A binder for this site had to satisfy two kinds of chemistry at once. The target, an HxlR-type helix-turn-helix protein from Methanobacteriaceae, offered helices rich in methionine, leucine and tyrosine, bordered by loops full of polar and charged groups. The problem was to cover the oily surface while finding partners for the polar rim.

The target sequence: MSNKKCPARQVETLIKVITKRWNLQILYDMFNGKRHFNEFKENKPDLLNKTLSRCLHELESNYLIIKKINSNDEKDTEYILTENGRLLNRVIYDLMVYSMEIDKNNEYFTEEYKKIMKKQAKITLNIE

The starting binder, a 119-residue nanobody: QVQLVESGGGLVQAGGSLRLSCAASGITSSIYSMGWYRQAPGKERELVAGIFVRTGYKYYADSVKGRFTISRDNAKNTVYLQMNSLKPEDTAVYYCAAVTFTGRLRFYWGQGTQVTVSS

This is the structural model for those sequences.
Amino acid sequence: MSNKKCPARQVETLIKVITKRWNLQILYDMFNGKRHFNEFKENKPDLLNKTLSRCLHELESNYLIIKKINSNDEKDTEYILTENGRLLNRVIYDLMVYSMEIDKNNEYFTEEYKKIMKKQAKITLNIE
Amino acid sequence: QVQLVESGGGLVQAGGSLRLSCAASGITSSIYSMGWYRQAPGKERELVAGIFVRTGYKYYADSVKGRFTISRDNAKNTVYLQMNSLKPEDTAVYYCAAVTFTGRLRFYWGQGTQVTVSS
């Protein structure tokens, strides 16, 4: 459907995928080192198994993650960021920074917190 | 829906110790950080201590460094603030705070617990 010669259309497709309710949170969890199906459900009681399966399939279909079945043991299934998925680290970082900067009256986002947050976010997201 | 409940505040003499607890419930997304802020009468709310969930990195305001220790119980979404060598200047309402990420940062405060340090 999308024309590979039109980079703007590829970006539009990606934006639609990552703005869905769970997809960016799942990608963020992968940056935090989560790899197994049940790990993505932690602290997400509203995330049903069927929904999570659908989200993971969508992320894989868009080349952001791969499903890895280690050996012949389906219990040892991992979901891993691709090179394309890892490139979202700067997008996620900038969303975090933007969230703080636009929330001008939030007493939580002191200048001291923002400096610490940016450093920790770069570590988590593997940004140099 | 998200609730942060502080406990452990109270009245203590200078040089004494208190341990604050904060339990988070109703969390529906990944927790990015948890921490403690305080507000004394007539002053702005200020950072005291916090912890980043992924890295375990802990941070403290200069005024409490060496006296306060933050820790977290991952299994219960609970953070603790051990406050030692308390001073009258530590008198404030102490607020638990949490940050989650859902595609943007979301921020939550507790109701606060009073800490009063008498000389």

All structures and binding effects here came from computation, and none is an experimental finding. Residues are numbered sequentially along each chain, not by an antibody scheme.

At the outset, the binder's first recognition loop, CDR1, reached from target Asn43 to Met117. CDR2 lay along the target helix bearing Tyr113, Ile116 and Gln120, while CDR3 spanned the surface from target Leu24 to Tyr108. At each step, a script made one or two replacements in the best design so far.

## Step 1: Phe52Trp

The predicted verdict on Phe52Trp, in CDR2, was improved binding. Phenylalanine had rested against target Tyr113, Ile116, Met117 and Gln120, and tryptophan kept all but Met117. Its broader ring may have covered this helix face better, although small shifts elsewhere, such as binder Arg45 meeting target Tyr108, could also have contributed. Trp52 was carried forward.

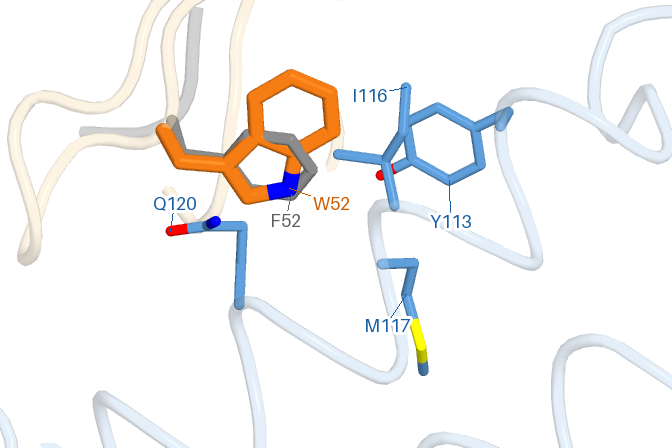
Phe52Trp beside target Tyr113, Ile116, Met117 and Gln120, with the old side chain gray, the new one orange and target residues blue. The close-ups each come from a single predicted structure, whose polar contacts are dashed; the discussion ignores those that don't recur across predictions.

## Step 2: Tyr32Phe and Arg104Gly

Predicted affinity for the variant with Tyr32Phe in CDR1 and Arg104Gly in CDR3 went up. Phe32 still lay against target Met96, Met117 and Ala121, but lacked the hydroxyl that had hydrogen-bonded to the target backbone. Position 104 only grazed target Leu95 and Ser99, before and after. The contacts offered no clear reason for the gain, and both replacements were kept.

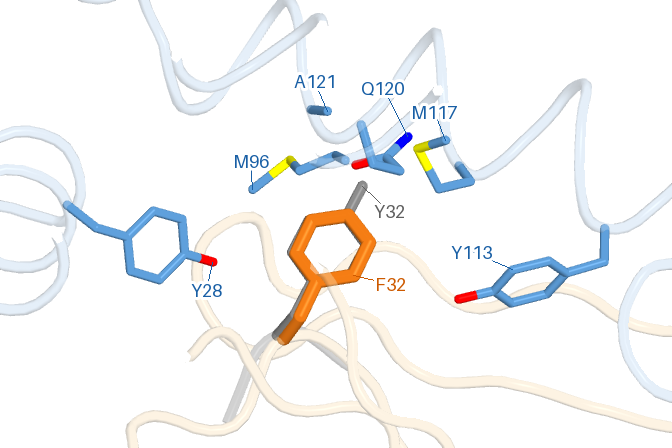
Tyr32Phe among target residues including Met96, Met117 and Ala121.

## Step 3: Phe101Asp and Gly104Ile

With Phe101Asp and Gly104Ile, both in CDR3, the binder's modelled hold on the target loosened sharply. Phe101 had nestled among target Leu24, Gln25, Tyr28, Ile92 and Met96, whereas aspartate merely brushed Gln25. Ile104 found little to touch. A short, charged side chain is a poor match for a mostly oily patch, though either replacement may have done harm. Both were discarded.

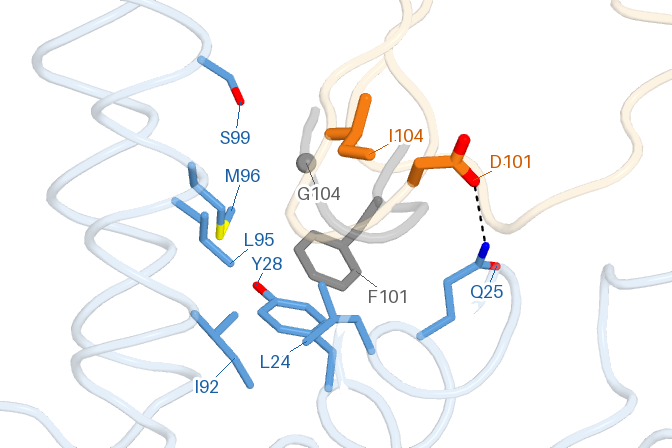
Phe101Asp and Gly104Ile near target Leu24, Tyr28, Ile92, Met96 and Ser99.

## Step 4: Phe101Val and Phe107Glu

The CDR3 variant with Phe101Val and Phe107Glu seemed, in the model, to bind far less strongly than the best design so far. Val101 made no lasting contact. Glu107 traded the ring's packing against target Tyr108, Phe109 and Tyr113 for a hydrogen bond to target Asn106, and sat near the like charge of target Asp103. Lost packing and repulsion were both plausible costs, and the pair was dropped.

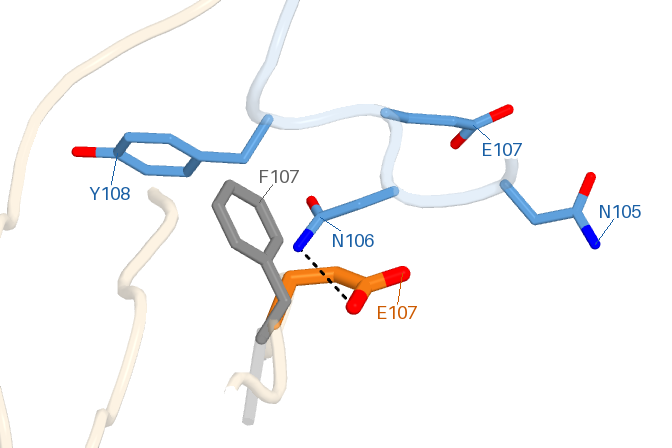
Phe107Glu near target Asn106, Glu107 and Tyr108, with the old binder laid onto the new pose.

## Step 5: Gly104Lys

Computed binding affinity following Gly104Lys turned out lower. Lysine settled against target Ser99, which glycine had hardly reached, so the contacts did not explain the loss. Since arginine had also been on the weaker side of a comparison, this CDR3 position may favor glycine's backbone freedom or dislike positive charge. Gly104 stayed.

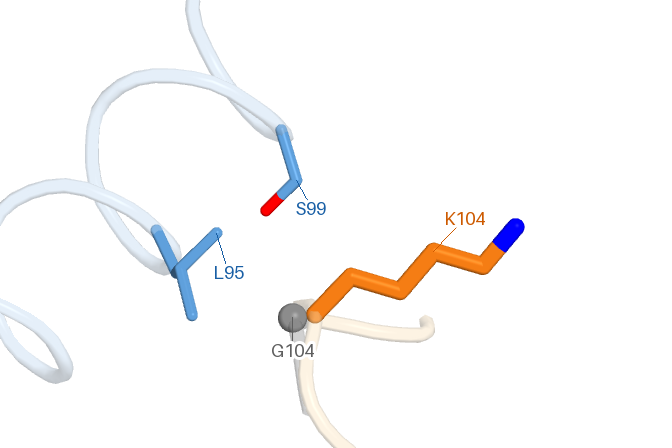
Gly104Lys beside target Leu95 and Ser99.

## Step 6: Ser33Ile

Once Ser33Ile was made in CDR1, the binder was expected to grip more loosely than the best design so far. Serine's hydrogen bond to target Tyr113 gave way to packing against target Met117, and binder Arg45 lost its salt bridge to target Glu107. Extra hydrophobic contact apparently did not repay those polar losses, so serine was retained.

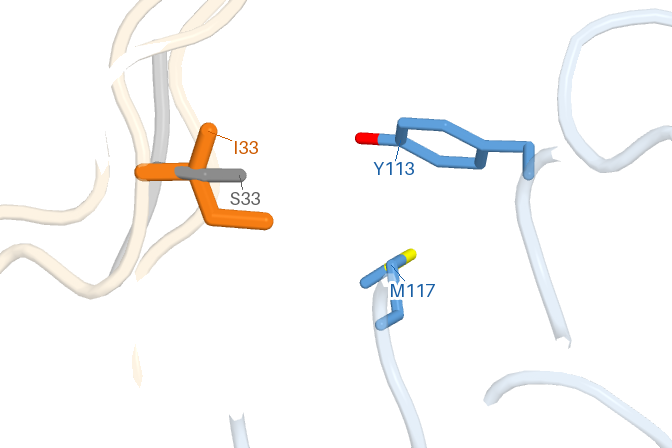
Ser33Ile next to target Tyr113 and Met117.

## Step 7: Phe32Gly

The computed verdict on Phe32Gly was greatly reduced binding. The ring had covered target Met96, Met117 and Ala121, while glycine only skimmed target Tyr28. Binder Trp52 picked up Met117 and Ala121 but let go of target Tyr113 and Ile116. The ring at 32 thus appeared both to fill space and to keep its neighbor in place. It stayed.

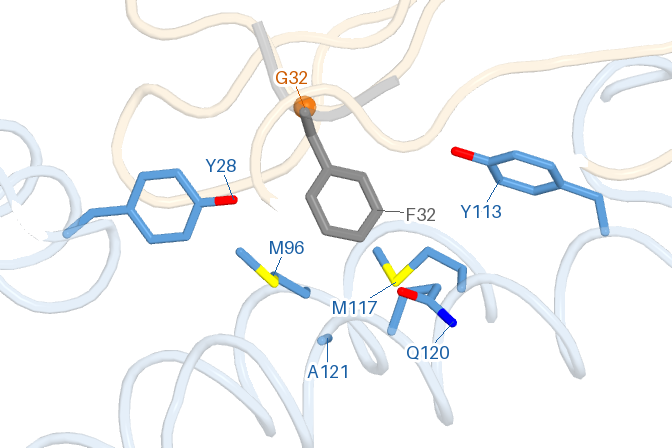
Phe32Gly amid target Tyr28, Met96, Met117 and Ala121.

## Step 8: Ser29Lys and Leu105Ile

Predicted affinity for the variant with Ser29Lys in CDR1 and Leu105Ile in CDR3 went down steeply. Lys29 lost serine's backbone-to-backbone hydrogen bond with target Asn43, and binder Ile27 slipped off that residue too. Ile105 kept its backbone bond to target Ser99 and its packing on target Met96, exchanging Met117 for Met100 and Phe109. The loosened CDR1 was a reasonable suspect, but the effects could not be separated. Neither replacement was kept.

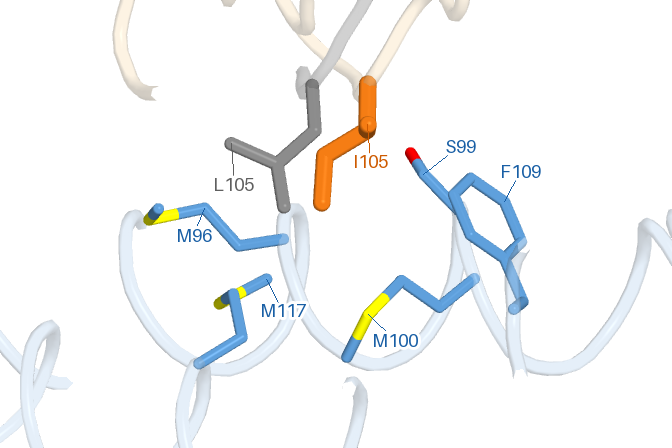
Leu105Ile among target Met96, Ser99, Met100, Phe109 and Met117.

## Step 9: Ser29Leu and Phe32Trp

With Ser29Leu and Phe32Trp in CDR1, the predicted hold loosened greatly. Leu29 gave up the backbone bond to target Asn43, which also lost touch with binder Ile27 and Asn77. Trp32 left target Met117 but reached Tyr28, Gln120 and Thr124. Either bulkier side chain might have pushed the loop out of position, and both were set aside.

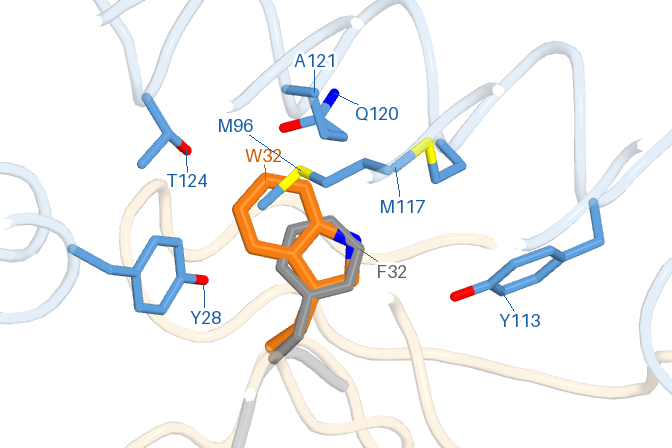
Phe32Trp surrounded by target Tyr28, Met96, Met117, Gln120, Ala121 and Thr124.

## Step 10: Arg54Tyr and Phe101Leu

The variant with Arg54Tyr in CDR2 and Phe101Leu in CDR3 appeared, by prediction, to bind less strongly than the best design so far. Tyr54 kept arginine's packing on target Asn32 and Thr124, adding contact with Tyr28 and a hydrogen bond to Asp29. Leu101 remained on the oily patch but missed target Gln25 and Ile92, and CDR1 lost its Asn43 contacts. The losses presumably outweighed the gains, and the pair was dropped.

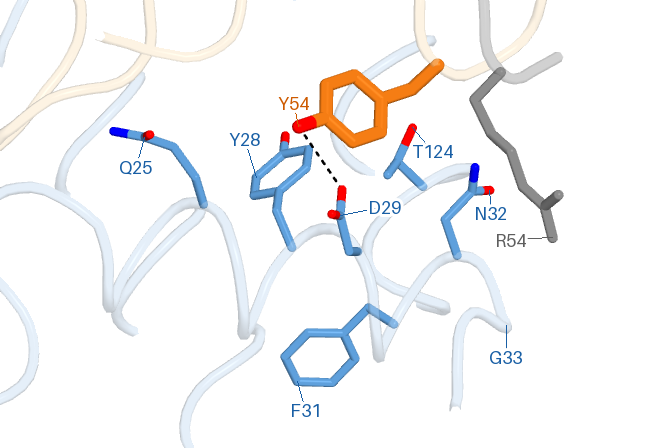
Arg54Tyr near target Tyr28, Asp29, Asn32 and Thr124.

## Step 11: Trp52Asp

Modelled binding affinity following Trp52Asp turned out much lower. Tryptophan had spread across target Tyr113, Ile116 and Gln120, but aspartate scarcely reached Gln120, and CDR1 came away from target Asn43. Together with the earlier gain over phenylalanine, this suggested that the helix rewards a broad aromatic surface here. Trp52 remained.

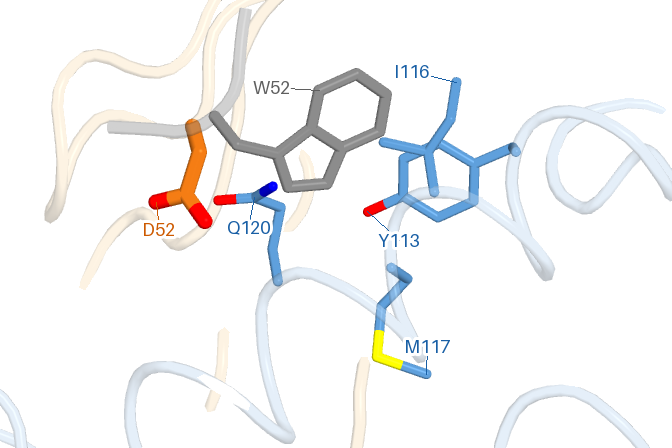
Trp52Asp facing target Tyr113, Ile116, Met117 and Gln120.

## Step 12: Thr102Ile and Leu105His

Once Thr102Ile and Leu105His were made in CDR3, the binder was predicted to grip more loosely than the best design so far. Ile102 reached target Leu24, Gln25, Tyr28 and Ile92, where threonine had only brushed Gln25. His105, however, lost leucine's packing on target Met96 and Met117 and its backbone bond to Ser99. A polar ring may suit those methionines poorly, though it was not tested alone. Neither replacement was adopted.

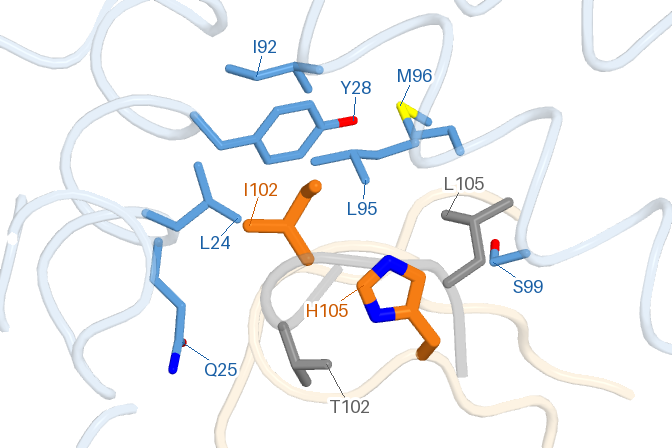
Leu105His and Thr102Ile near target Leu24, Tyr28, Ile92, Met96 and Ser99.

## Step 13: Thr28Gln and Thr100Val

The predicted verdict on Thr28Gln in CDR1 with Thr100Val in CDR3 was improved binding. Thr28 had only skirted the target loop around Asn43. Gln28 lay against target Pro45 and Asp46, hydrogen-bonded to the side chain and backbone of Asp46, and made a backbone bond with Asn43. Glutamine's longer reach and amide group offered a plausible explanation. Position 100 had no stable target contact either way, but valine could have helped indirectly. Both were carried forward.

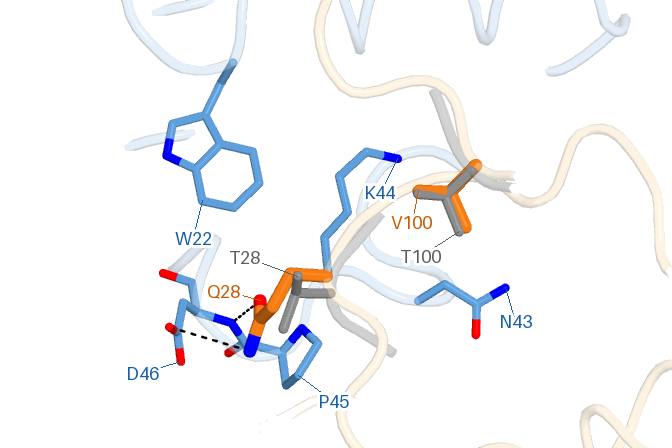
Thr28Gln and Thr100Val, shown with target Asn43, Lys44, Pro45 and Asp46.

## Step 14: Phe32Gly and Leu105Gln

Predicted affinity for the variant with Phe32Gly and Leu105Gln fell a long way. The old side chains had both pressed on target Met96 and Met117, and neither new residue kept a lasting contact. The whole binder shifted, and its Gln28 lost contacts with target Pro45 and Asp46. Glycine at 32 had been very costly alone, so glutamine's share was uncertain. Both were discarded.

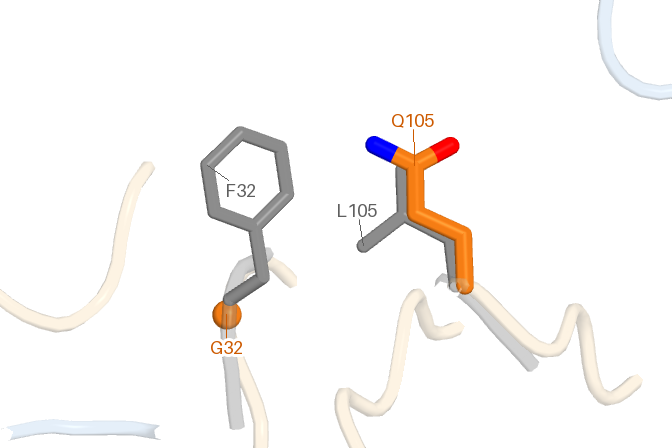
Phe32Gly and Leu105Gln, with the old binder laid onto the new pose and no target residue close enough to draw.

## Step 15: Phe32Tyr

With Phe32Tyr, the computed hold on the target was essentially unchanged. Tyrosine covered target Met96, Met117 and Ala121 much as phenylalanine had, and restored the hydrogen bonds to the target backbone. The ring therefore seemed to matter more than the hydroxyl. This also hinted that Arg104Gly had supplied the gain in step 2, although the design had changed since. Phe32 was kept.

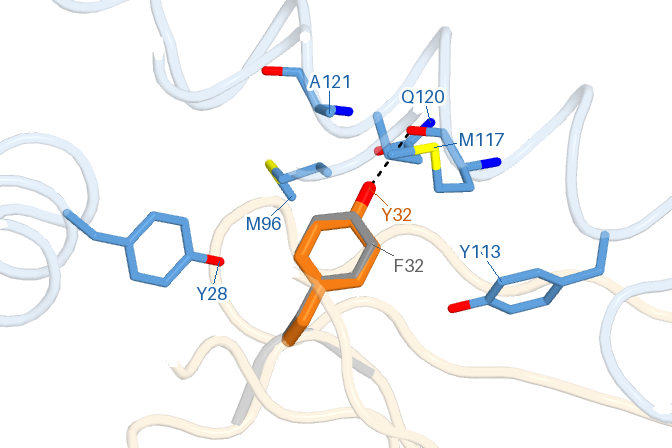
Phe32Tyr against target Met96, Met117, Gln120 and Ala121.

## Step 16: Tyr59Lys and Phe101Thr

The variant with Tyr59Lys in CDR2 and Phe101Thr in CDR3 seemed, in the model, to bind less strongly than the best design so far. Lys59 preserved the packing on target Ile116 and added a salt bridge to Glu112. Thr101 touched only Tyr28 of the target patch that phenylalanine had filled. The charge pair probably could not offset that uncovered surface, and the variant was dropped.

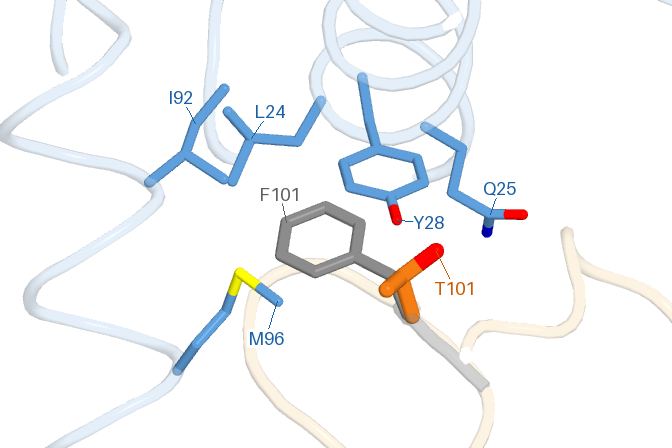
Phe101Thr beside target Leu24, Gln25, Tyr28, Ile92 and Met96.

## Step 17: Ser30Gly and Phe101Val

Predicted binding affinity following Ser30Gly in CDR1 and Phe101Val in CDR3 turned out far lower. Gly30 lost serine's hydrogen bonds to target Asp29 and Lys44, along with its packing on Tyr28. Val101 reached target Tyr28 and Met96 but no longer Leu24, Gln25 or Ile92. Polar and oily contacts were lost together, so either could have been responsible. Neither replacement was kept.

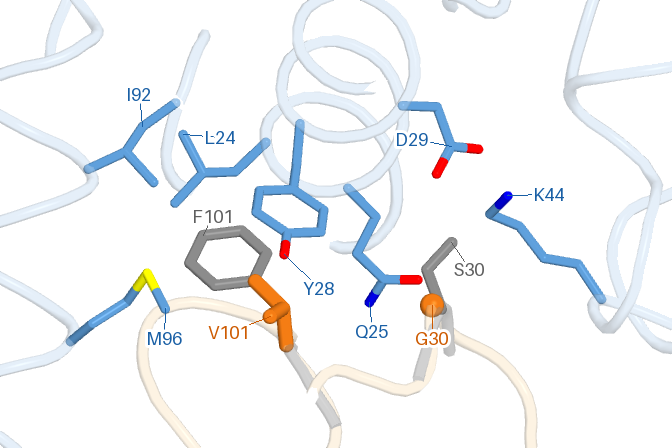
Phe101Val and Ser30Gly near target Leu24, Tyr28, Asp29, Lys44, Ile92 and Met96.

## What this target wants

The best design overall came from step 13 and carried Thr28Gln, Tyr32Phe, Phe52Trp, Thr100Val and Arg104Gly. It was predicted to bind far better than the start, with a confidently modelled interface.

Its sequence: QVQLVESGGGLVQAGGSLRLSCAASGIQSSIFSMGWYRQAPGKERELVAGIWVRTGYKYYADSVKGRFTISRDNAKNTVYLQMNSLKPEDTAVYYCAAVVFTGGLRFYWGQGTQVTVSS

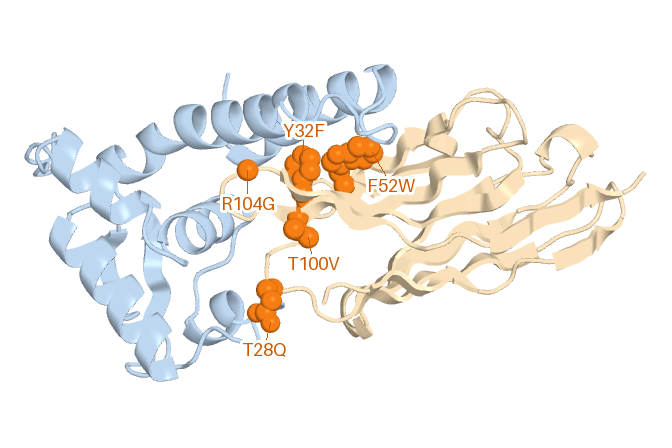
The final complex, with the target pale blue, the binder pale orange and side chains that differ from the start as orange spheres.

The predictions favored aromatic rings against the target's helices. The clearest cases were tryptophan at binder position 52, over target Tyr113 and Ile116, and phenylalanine or tyrosine at 32, over target Met96 and Met117. They also favored keeping Phe101 on the patch around target Leu24, Tyr28 and Ile92, Leu105 against the methionines, and Phe107 by target Tyr108, although those three were only ever changed in pairs.

At the rim, the favored designs used hydrogen bonds: binder Gln28 to target Asp46, the Ser29 backbone to Asn43, Ser30 to Asp29 and Lys44, and Ser33 to Tyr113. Glycine was the preferred residue at binder position 104.

The predictions argued against shrinking the hydrophobic anchors, putting acidic side chains in their place, or adding bulk at binder positions 29, 33 and 104. New contacts, even a salt bridge, were not enough when an existing anchor was given up.